Designing a Helical Minibinder Against the TsaE Protein of Sulfurovum

The target was TsaE from Sulfurovum, a bacterial protein that takes part in making the modified tRNA base threonylcarbamoyladenosine. The binder was a minibinder of 91 residues. Structures and binding effects alike were computed, the effects by scoring modelled interfaces, and nothing was measured.

Target sequence: MQTKITVSLQNISSVAKKLKELLPQNCIIFLNGTLASGKTTLTKAIVKEFGNLDSVTSPTFSLQNIYGNNIFHYDLYRVGFDEIMDLGLYEEFDKNGWHIVEWANPKLKTFLESAGYNTFNISINILDLNSREYILGA

Starting binder sequence: NAFSRVIDEGVRDELIEAIRELARELGVSEEETREAERLIEALVREVARSGSEEELLRRLDALSKAARDPEVRELIHVLKRRRGLRYAAAQ

Here is the predicted structure of the unmutated complex.
Amino acid sequence: MQTKITVSLQNISSVAKKLKELLPQNCIIFLNGTLASGKTTLTKAIVKEFGNLDSVTSPTFSLQNIYGNNIFHYDLYRVGFDEIMDLGLYEEFDKNGWHIVEWANPKLKTFLESAGYNTFNISINILDLNSREYILGA
Amino acid sequence: NAFSRVIDEGVRDELIEAIRELARELGVSEEETREAERLIEALVREVARSGSEEELLRRLDALSKAARDPEVRELIHVLKRRRGLRYAAAQ
Repeated sequence: MQTKITVSLQNISSVAKKLKELLPQNCIIFLNGTLASGKTTLTKAIVKEFGNLDSVTSPTFSLQNIYGNNIFHYDLYRVGFDEIMDLGLYEEFDKNGWHIVEWANPKLKTFLESAGYNTFNISINILDLNSREYILGA
Repeated sequence: NAFSRVIDEGVRDELIEAIRELARELGVSEEETREAERLIEALVREVARSGSEEELLRRLDALSKAARDPEVRELIHVLKRRRGLRYAAAQ
């Protein structure tokens, strides 16, 4: 099932609310989009929607940040699949909550899908300076 | 005992078949697939004394973390995860 949501960035909270209604309590969310498309901005809105006021930044070097014990935020730009396996990072996806993944590689997506995790893709398209299109595909 | 023997034979065959299916799905080489099969056979022999699905899942988890080859680790982790979901659904 594919769901499209077009909003101005000022209304990004409506996307976070909709995602919370549509997605299960435990899932993996792959954020797909170009640099500066708004992957981290959407993550901030989601964290706020879950009632967490923590500062949200992309965990480019730490690989993972955790907000409120139930949102796990990953930036995998610098790591390949073999390194994820060697570090044991894949074990983190068994924890209850939302796993929000920036820059997932295709092999990791296949691995997680084959292992039976609840995975979802959100594509973020830039429409203009103030508008984004969010496409949820299952 | 009879429960242990029945579980071992059926469980072993089921896990080996699953590994072969997963290897095709994930594109894992025949050599790494055979290594995963050998590890599973050894693991099933060890679990025979316990006979519980929970112990089998715990041992699969340990095996997936101990496997040195990333492709072997991948197969065993996926097998463990799928079997765990099946077991949970049966409860």

The site on the target was mostly helical. Its greasy part was formed by Phe81, Met85, Tyr90 and Phe111, with Tyr117 nearby in a loop beside Gly116. Around these lay four acids, Asp82, Asp86, Glu91 and Asp94, and a single base, Lys107. Thr110, Ser114 and Ala115 gave a smaller, flatter surface.

The starting binder met this site with three of its helices. From helix 1, Glu25 hydrogen-bonded to Ser114 and Leu26 lay against Thr110. From helix 3, Lys65 rested on Glu91. Helix 4 did most of the work: Arg73 touched Met85 and paired with Asp86, Glu74 lay over Phe81 and Phe111, His77 contacted Tyr90 and Phe111 and hydrogen-bonded to Tyr117, and Val78 sat among Phe111, Ser114 and Ala115. Farther along, Arg81 formed a salt bridge with Asp94 and also held Ala115 and Tyr117, Arg82 hydrogen-bonded to the backbone of Ser114, and Leu85 covered Gly116. In what follows, each design is compared with the reference, meaning the best design up to that point.

The first design carried one mutation in helix 1, E25R, which exchanged an acid for a longer base. It was a predicted loss, and the starting binder remained the reference. Glu25 had hydrogen-bonded to the target's Ser114. The model did not settle on a dependable position for Arg25, so its new contacts are unknown; losing the glutamate's hydrogen bond may be part of the cost.

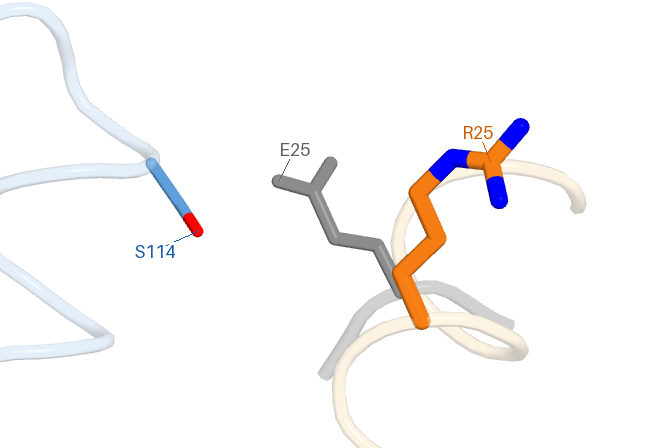
E25R laid onto the earlier design's pose, with the old side chain in gray, the new one in orange and the target's Ser114 in blue. Only one of the repeated predictions is pictured each time, with dashes for its possible hydrogen bonds; the discussion ignores those that don't recur across predictions.

The second design placed an acid near the end of helix 4 with R82D. This mutation was expected to reduce affinity, and the reference was kept. Arg82 had reached the backbone of the target's Ser114 with a hydrogen bond. Where Asp82 of the binder would sit was uncertain, but so much shorter a side chain, with the opposite charge, probably could not replace that bond.

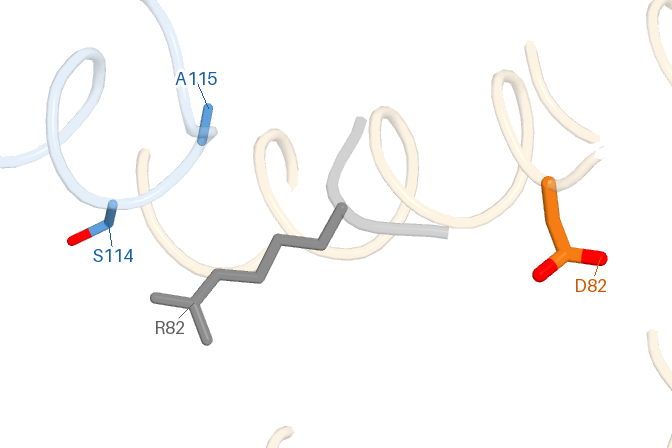
R82D laid onto the earlier design's pose, with the target's Ser114 and Ala115.

Four mutations came together in the next design, K65A/E74R/V78R/L85I. The combination was a predicted loss, so the starting binder stayed in place as the reference. Lys65 had rested on Glu91, Glu74 on Phe81 and Phe111, Val78 on Phe111, Ser114 and Ala115, and Leu85 on Gly116. None of the replacements was placed reliably. Two arginines facing largely nonpolar surface could plausibly be costly, but the four effects cannot be separated.

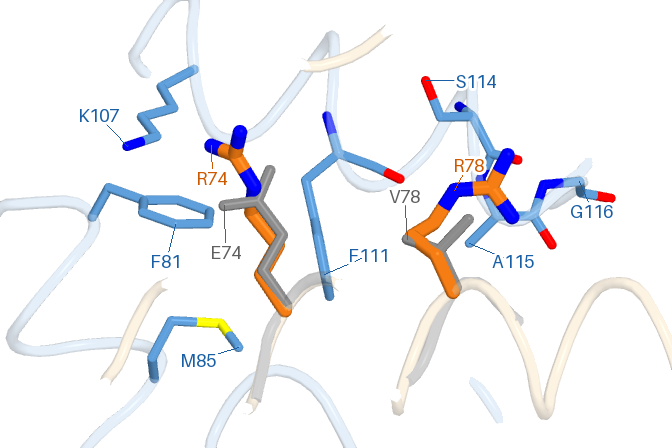
V78R and E74R laid onto the earlier design's pose, with target residues including Phe81, Phe111, Ser114 and Ala115.

Another group of four followed: A48E/K65P/R73K/V78A. Again affinity was predicted to fall, and the reference did not change. Ala48, in a loop, had made no steady contact with the target. Lys65 had touched Glu91, Arg73 had touched Met85 and paired with Asp86, and Val78 had filled space beside Phe111, Ser114 and Ala115. With no trustworthy position for any new side chain, the contacts do not show which mutation mattered.

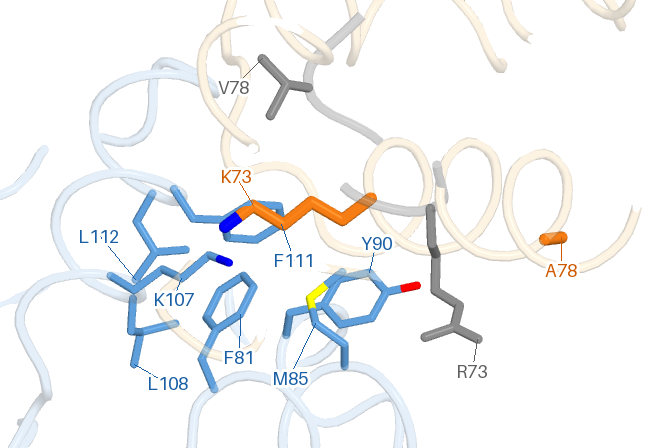
R73K and V78A laid onto the earlier design's pose, with target residues including Met85, Tyr90 and Phe111.

The next design returned to position 74 alone, with E74M, a charged side chain exchanged for a flexible nonpolar one. The predicted gain was large, and this design became the new reference. Glu74 had been lying against two aromatic rings, Phe81 and Phe111. Met74 kept both and added Lys107. A nonpolar side chain likely suits those rings better than a charged one. Nearby, Pro70 now touched Asp82, while Glu71 came close to the same acid, an unfavorable pairing of like charges. The hydrogen bond from Glu25 to Ser114 was lost, yet the predicted balance was strongly favorable.

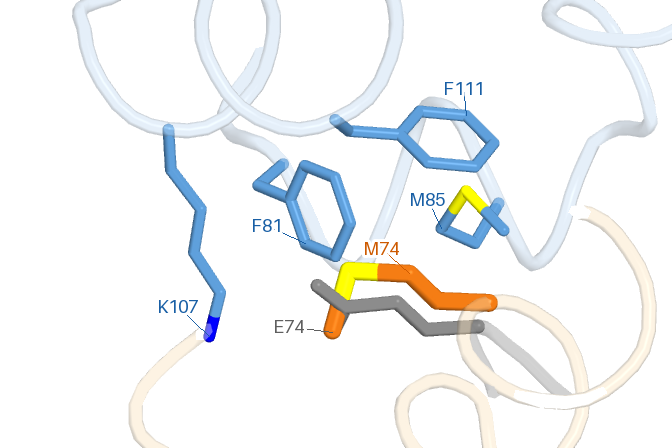
E74M, with the target's Phe81, Met85, Lys107 and Phe111.

With Met74 in place, L26F enlarged a nonpolar side chain in helix 1. A large loss of affinity was predicted, and the E74M design remained the reference. Leu26 had lain against Thr110; Phe26 left it and contacted Phe111 instead. Glu25 regained its hydrogen bond to Ser114, but Pro70 lost Asp82 and Met85, and Arg73 lost its contact with Met85. The bulk of the phenylalanine may have shifted the fit, since contacts vanished well away from the mutation.

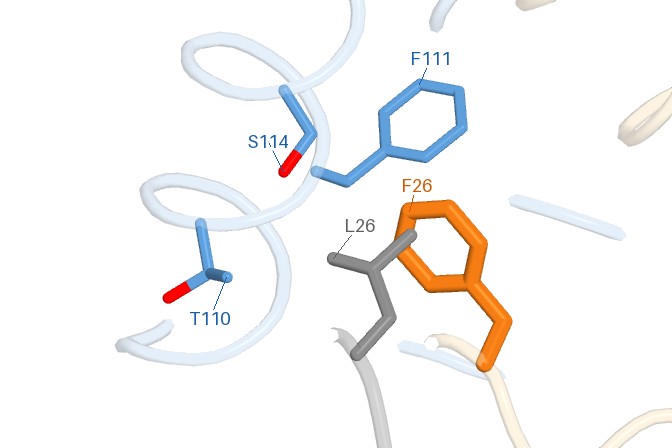
L26F, with the target's Thr110, Phe111 and Ser114.

E25R was then tried again, this time on the reference containing Met74. The design was once more expected to bind less well, and it was not carried forward. Here Glu25 had only a glancing contact with Ser114, and Arg25 made similarly light contacts with Thr110 and Ser114. Meanwhile Arg82 gave up its hydrogen bond to the backbone of Ser114 and moved onto Ala115. A second positive charge close to Arg82 may have disturbed it.

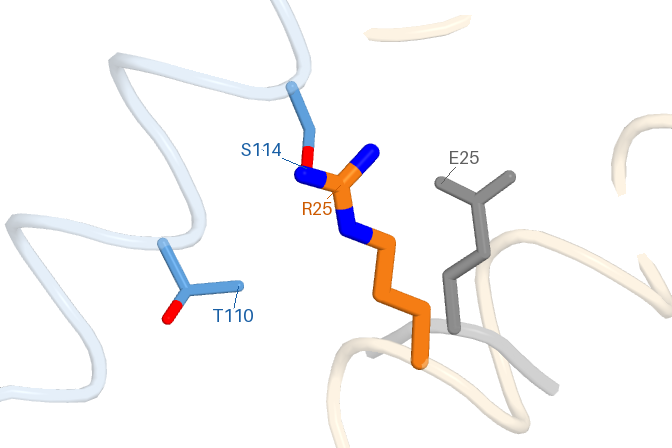
E25R on the later reference, with the target's Thr110 and Ser114.

A mutation in helix 3, D61R, reversed a charge away from the contact surface. It was nevertheless a predicted loss, leaving the reference as before. Neither Asp61 nor Arg61 made a steady contact with the target. The one recorded change was that Pro70 no longer touched Asp82, which is too little to explain the result.

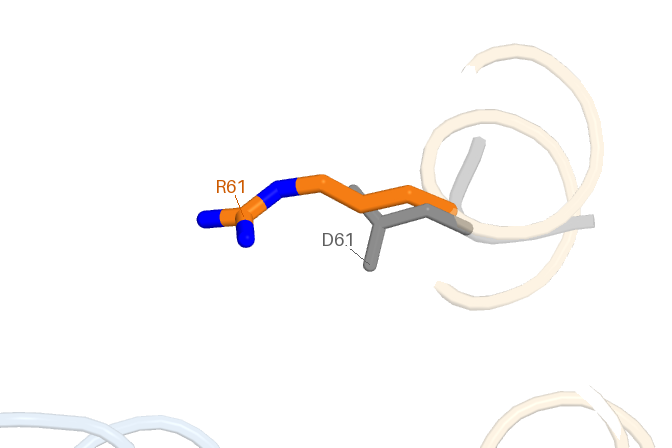
D61R, with no target residue close enough to be drawn.

The following design combined K65R/E71D/H77F/V78A. Together these were predicted to improve affinity, and all four were carried forward in a new reference. His77 had contacted Tyr90 and Phe111 and hydrogen-bonded to Tyr117; Phe77 gave up that bond but lay against all three aromatic residues, which plausibly suits its nonpolar ring. Ala78 kept only Ala115 of the contacts made by Val78. Asp71, like Glu71 before it, paired with Lys107 while sitting near Asp82, and Arg65 touched Glu91 only lightly. Leu26 gained Phe111 and Ser114, and Glu25 recovered its hydrogen bond to Ser114. The gain belongs to the set, not to any one member.

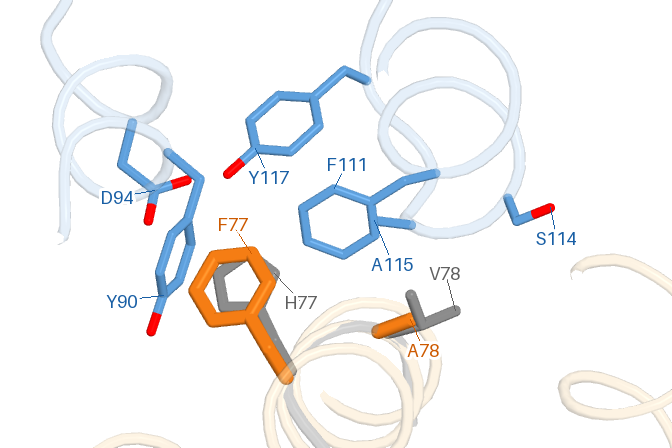
H77F and V78A, with target residues including Tyr90, Phe111, Ala115 and Tyr117.

Next, D71S replaced an acid in helix 4 with a small neutral residue. The design was expected to lose affinity, and the reference stood. Asp71 had paired with Lys107 but had also sat close to Asp82, so serine removed an attraction and a repulsion at once. Ser71 made no steady contact of its own. The lost salt bridge probably outweighed the relief. Pro70 also left Asp82 and Met85, and Arg73 lost a hydrogen bond to the backbone of Met85, although Leu22 gained Ser114 and Met74 gained Met85.

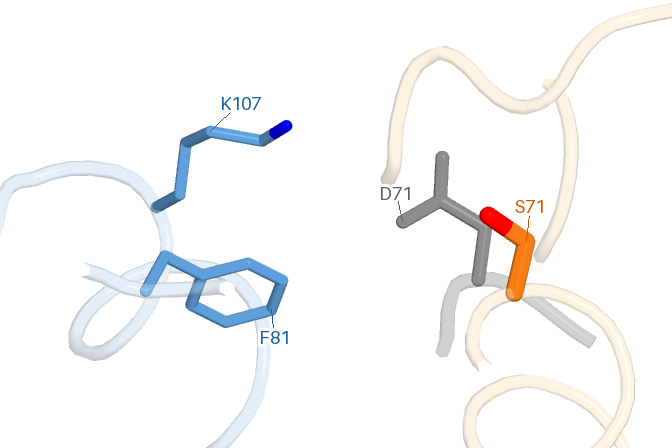
D71S, with the target's Phe81 and Lys107.

In S52D/R65P/D71E/R73K, mutations in a loop and in helices 3 and 4 were tested together. Predicted affinity was essentially unchanged, and the reference was retained. Position 52 made no steady contact before or after. Pro65 brushed Tyr90 and Glu91, much as Arg65 had brushed Glu91. Glu71 kept the salt bridge to Lys107 without the close approach to Asp82. Lys73 still touched Met85 and added Tyr90, but lost the arginine's salt bridge with Asp86 and its hydrogen bond to the backbone of Met85. These gains and losses may have offset one another.

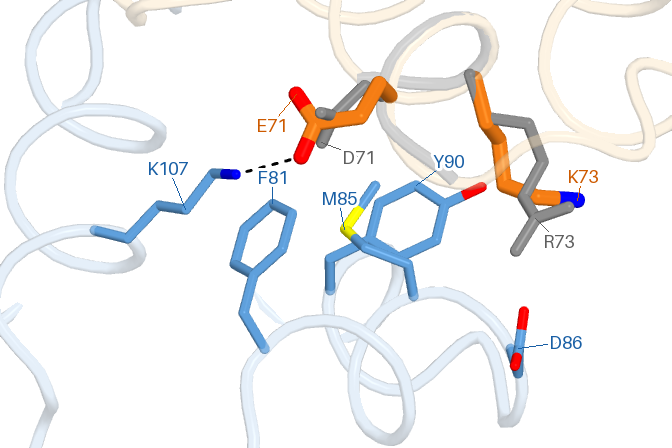
R73K and D71E, with target residues including Met85, Asp86, Tyr90 and Lys107.

Position 26 was then made smaller with L26A. This was a predicted loss, and Leu26 was kept in the reference. Leu26 had by now contacted Thr110, Phe111 and Ser114, whereas Ala26 only grazed Lys107 and Thr110. The shorter side chain likely left nonpolar surface uncovered. Leu22 gained Ser114 and Arg73 gained Tyr90, but Met74 lost its contact with Lys107.

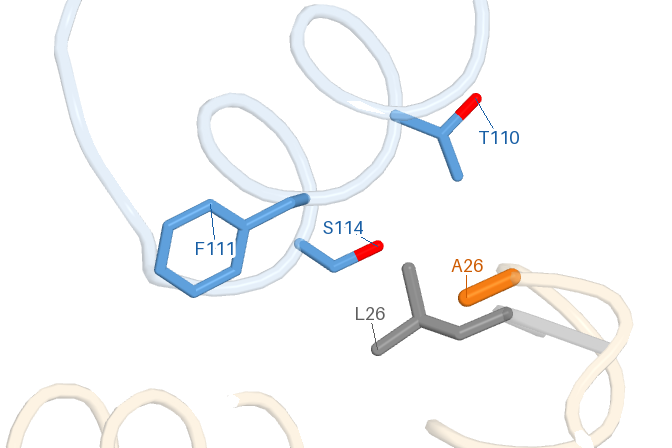
L26A, with the target's Thr110, Phe111 and Ser114.

R65S removed the positive charge at position 65 in helix 3. The prediction showed no meaningful change, and the reference kept its arginine. Arg65 had made only a slight contact with Glu91, and Ser65 did the same. So light a contact probably contributed little, even with opposite charges facing each other.

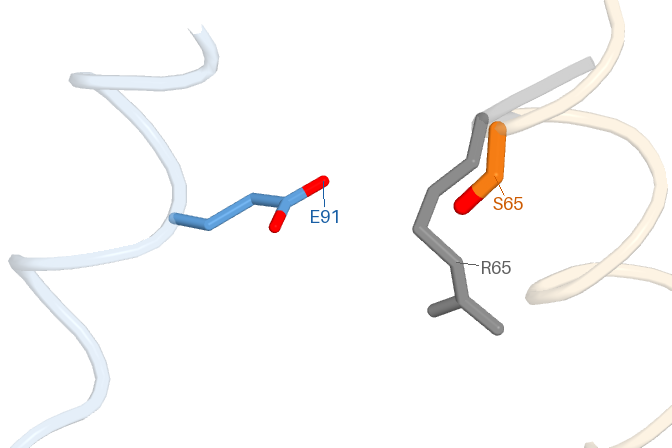
R65S, with the target's Glu91.

The set L22T/R65W/F77Y/R81K altered helices 1, 3 and 4 at once. Affinity was predicted to drop sharply, and none of the four was carried forward. Leu22 had lightly touched Ser114 and Arg65 had lightly touched Glu91. Phe77 had covered Tyr90, Phe111 and Tyr117. Arg81 had been the busiest residue, with a salt bridge to Asp94, hydrogen bonds to Tyr117 and to the backbones of Ala115 and Gly116, and contacts with Ala115 and Tyr117. The new side chains had no reliable positions. Lysine keeps the charge of Arg81 but offers fewer hydrogen bonds, which may have hurt, though the design cannot isolate it.

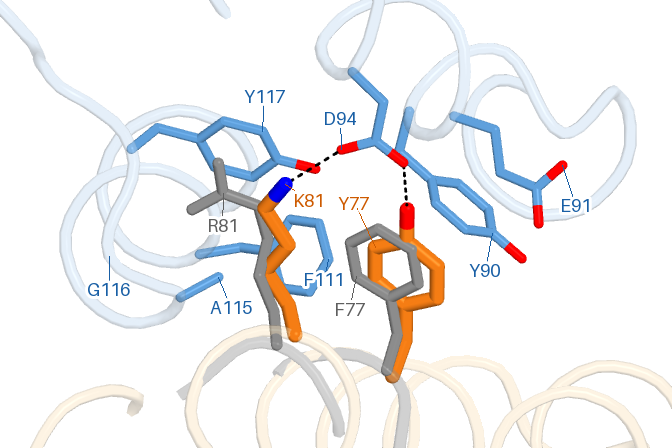
F77Y and R81K, with target residues including Tyr90, Asp94, Phe111 and Tyr117.

Helix 4 alone was changed in R73D/K80R/R81W/L85I. This too was a large predicted loss, and the reference survived intact. Arg73 had paired with Asp86 and held Met85, Arg81 had made the contacts just described, and Leu85 had covered Gly116; Lys80 had made no steady contact. No new side chain was placed dependably. Removing two positive charges that faced Asp86 and Asp94 is a likely contributor, but the share of each mutation is unknown.

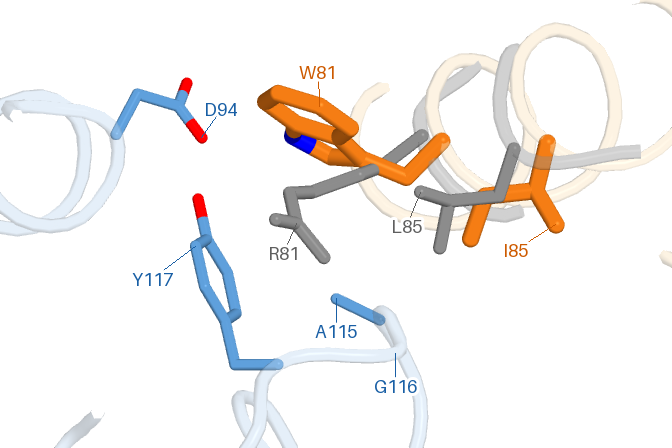
R81W and L85I laid onto the earlier design's pose, with the target's Asp94, Ala115, Gly116 and Tyr117.

F77M tested whether a flexible nonpolar side chain could stand in for an aromatic one. It was expected to reduce affinity greatly, so Phe77 stayed in the reference. Met77 still contacted Tyr90 and Phe111 but no longer reached Tyr117. Being nonpolar was evidently not enough in the prediction; the flat aromatic ring probably matched this cluster of rings better. Ala78 gained Phe111, while Pro70 lost Met85.

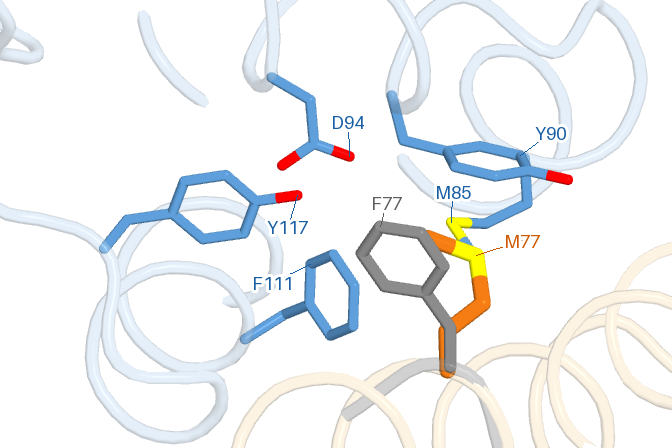
F77M, with target residues including Tyr90, Phe111 and Tyr117.

P70N then put a neutral polar side chain in helix 4, close to two target acids. It was a predicted gain, and the design replaced the reference. Pro70 had touched Asp82 and Met85. Asn70 kept Met85 and formed hydrogen bonds to both Asp82 and Asp86, something proline's side chain cannot do, which is the likely benefit. Arg73 lost its salt bridge with Asp86 but gained Tyr90, Asp71 no longer sat close to Asp82, and Leu22 gained Ser114.

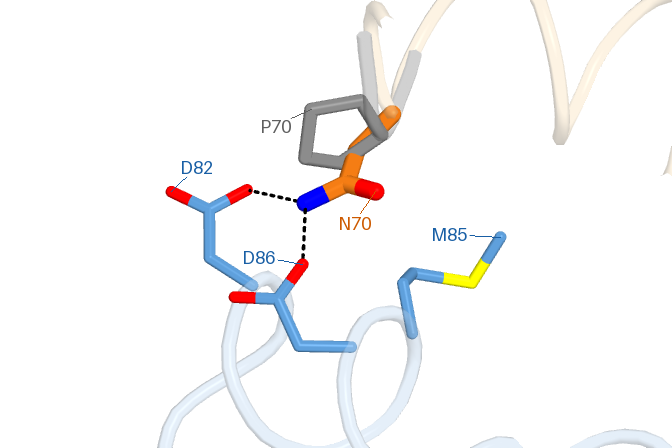
P70N, with the target's Asp82, Met85 and Asp86.

This last design was the best overall, with a large predicted gain over the starting binder. It differed from it by K65R/P70N/E71D/E74M/H77F/V78A.

Final binder sequence: NAFSRVIDEGVRDELIEAIRELARELGVSEEETREAERLIEALVREVARSGSEEELLRRLDALSRAARDNDVRMLIFALKRRRGLRYAAAQ

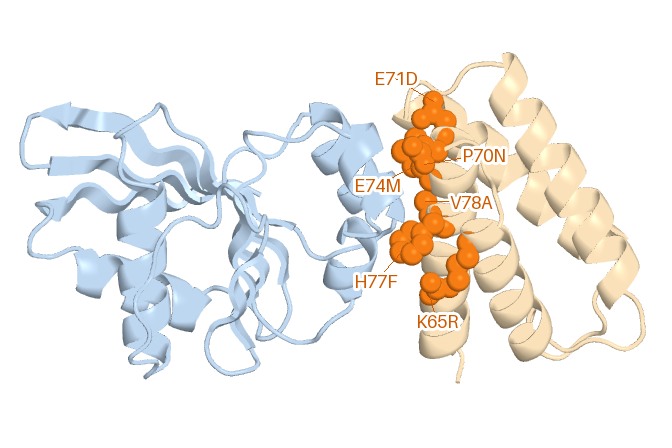
The whole final complex, with the target in pale blue, the binder in pale orange and the side chains that differ from the start shown as orange spheres.

For this target, the predictions favor a binder whose fourth helix carries the interface, with a nonpolar center and polar residues matched to the charges around it. At the center, position 74 favors methionine against Phe81 and Phe111; glutamate was much poorer, and arginine appeared only in a losing combination. Position 77 favors phenylalanine against Tyr90, Phe111 and Tyr117. Methionine was much worse there, and tyrosine was tried only within a losing set. Position 26, in helix 1, favors leucine, since both the larger phenylalanine and the smaller alanine were predicted losses.

Around that center, charge and hydrogen bonding matter. Asparagine at 70 suits Asp82 and Asp86. An acid at 71 suits Lys107, and serine there was worse. Arginine at 82 is favored over aspartate for reaching the backbone of Ser114, and glutamate at 25 was favored over arginine on two different references. Arginine at 81 made the richest contacts, including the pairing with Asp94; lysine and tryptophan there both belonged to sets with large predicted losses, so the case for keeping it is strong but indirect. At 73, arginine is a sensible default, although lysine was tolerated in one combination.

Other positions teach less. Position 65 seems permissive, as serine matched arginine. Alanine at 78 appeared in both a losing and a winning set, and isoleucine at 85 only in losing ones, so neither can be judged alone. The predictions advise against placing positive charge over the Phe81 and Phe111 surface, acids where arginines meet the target, or side chains at 26 that are too large or too small. The loss from D61R, far from any contact, is a reminder that contacts do not explain everything.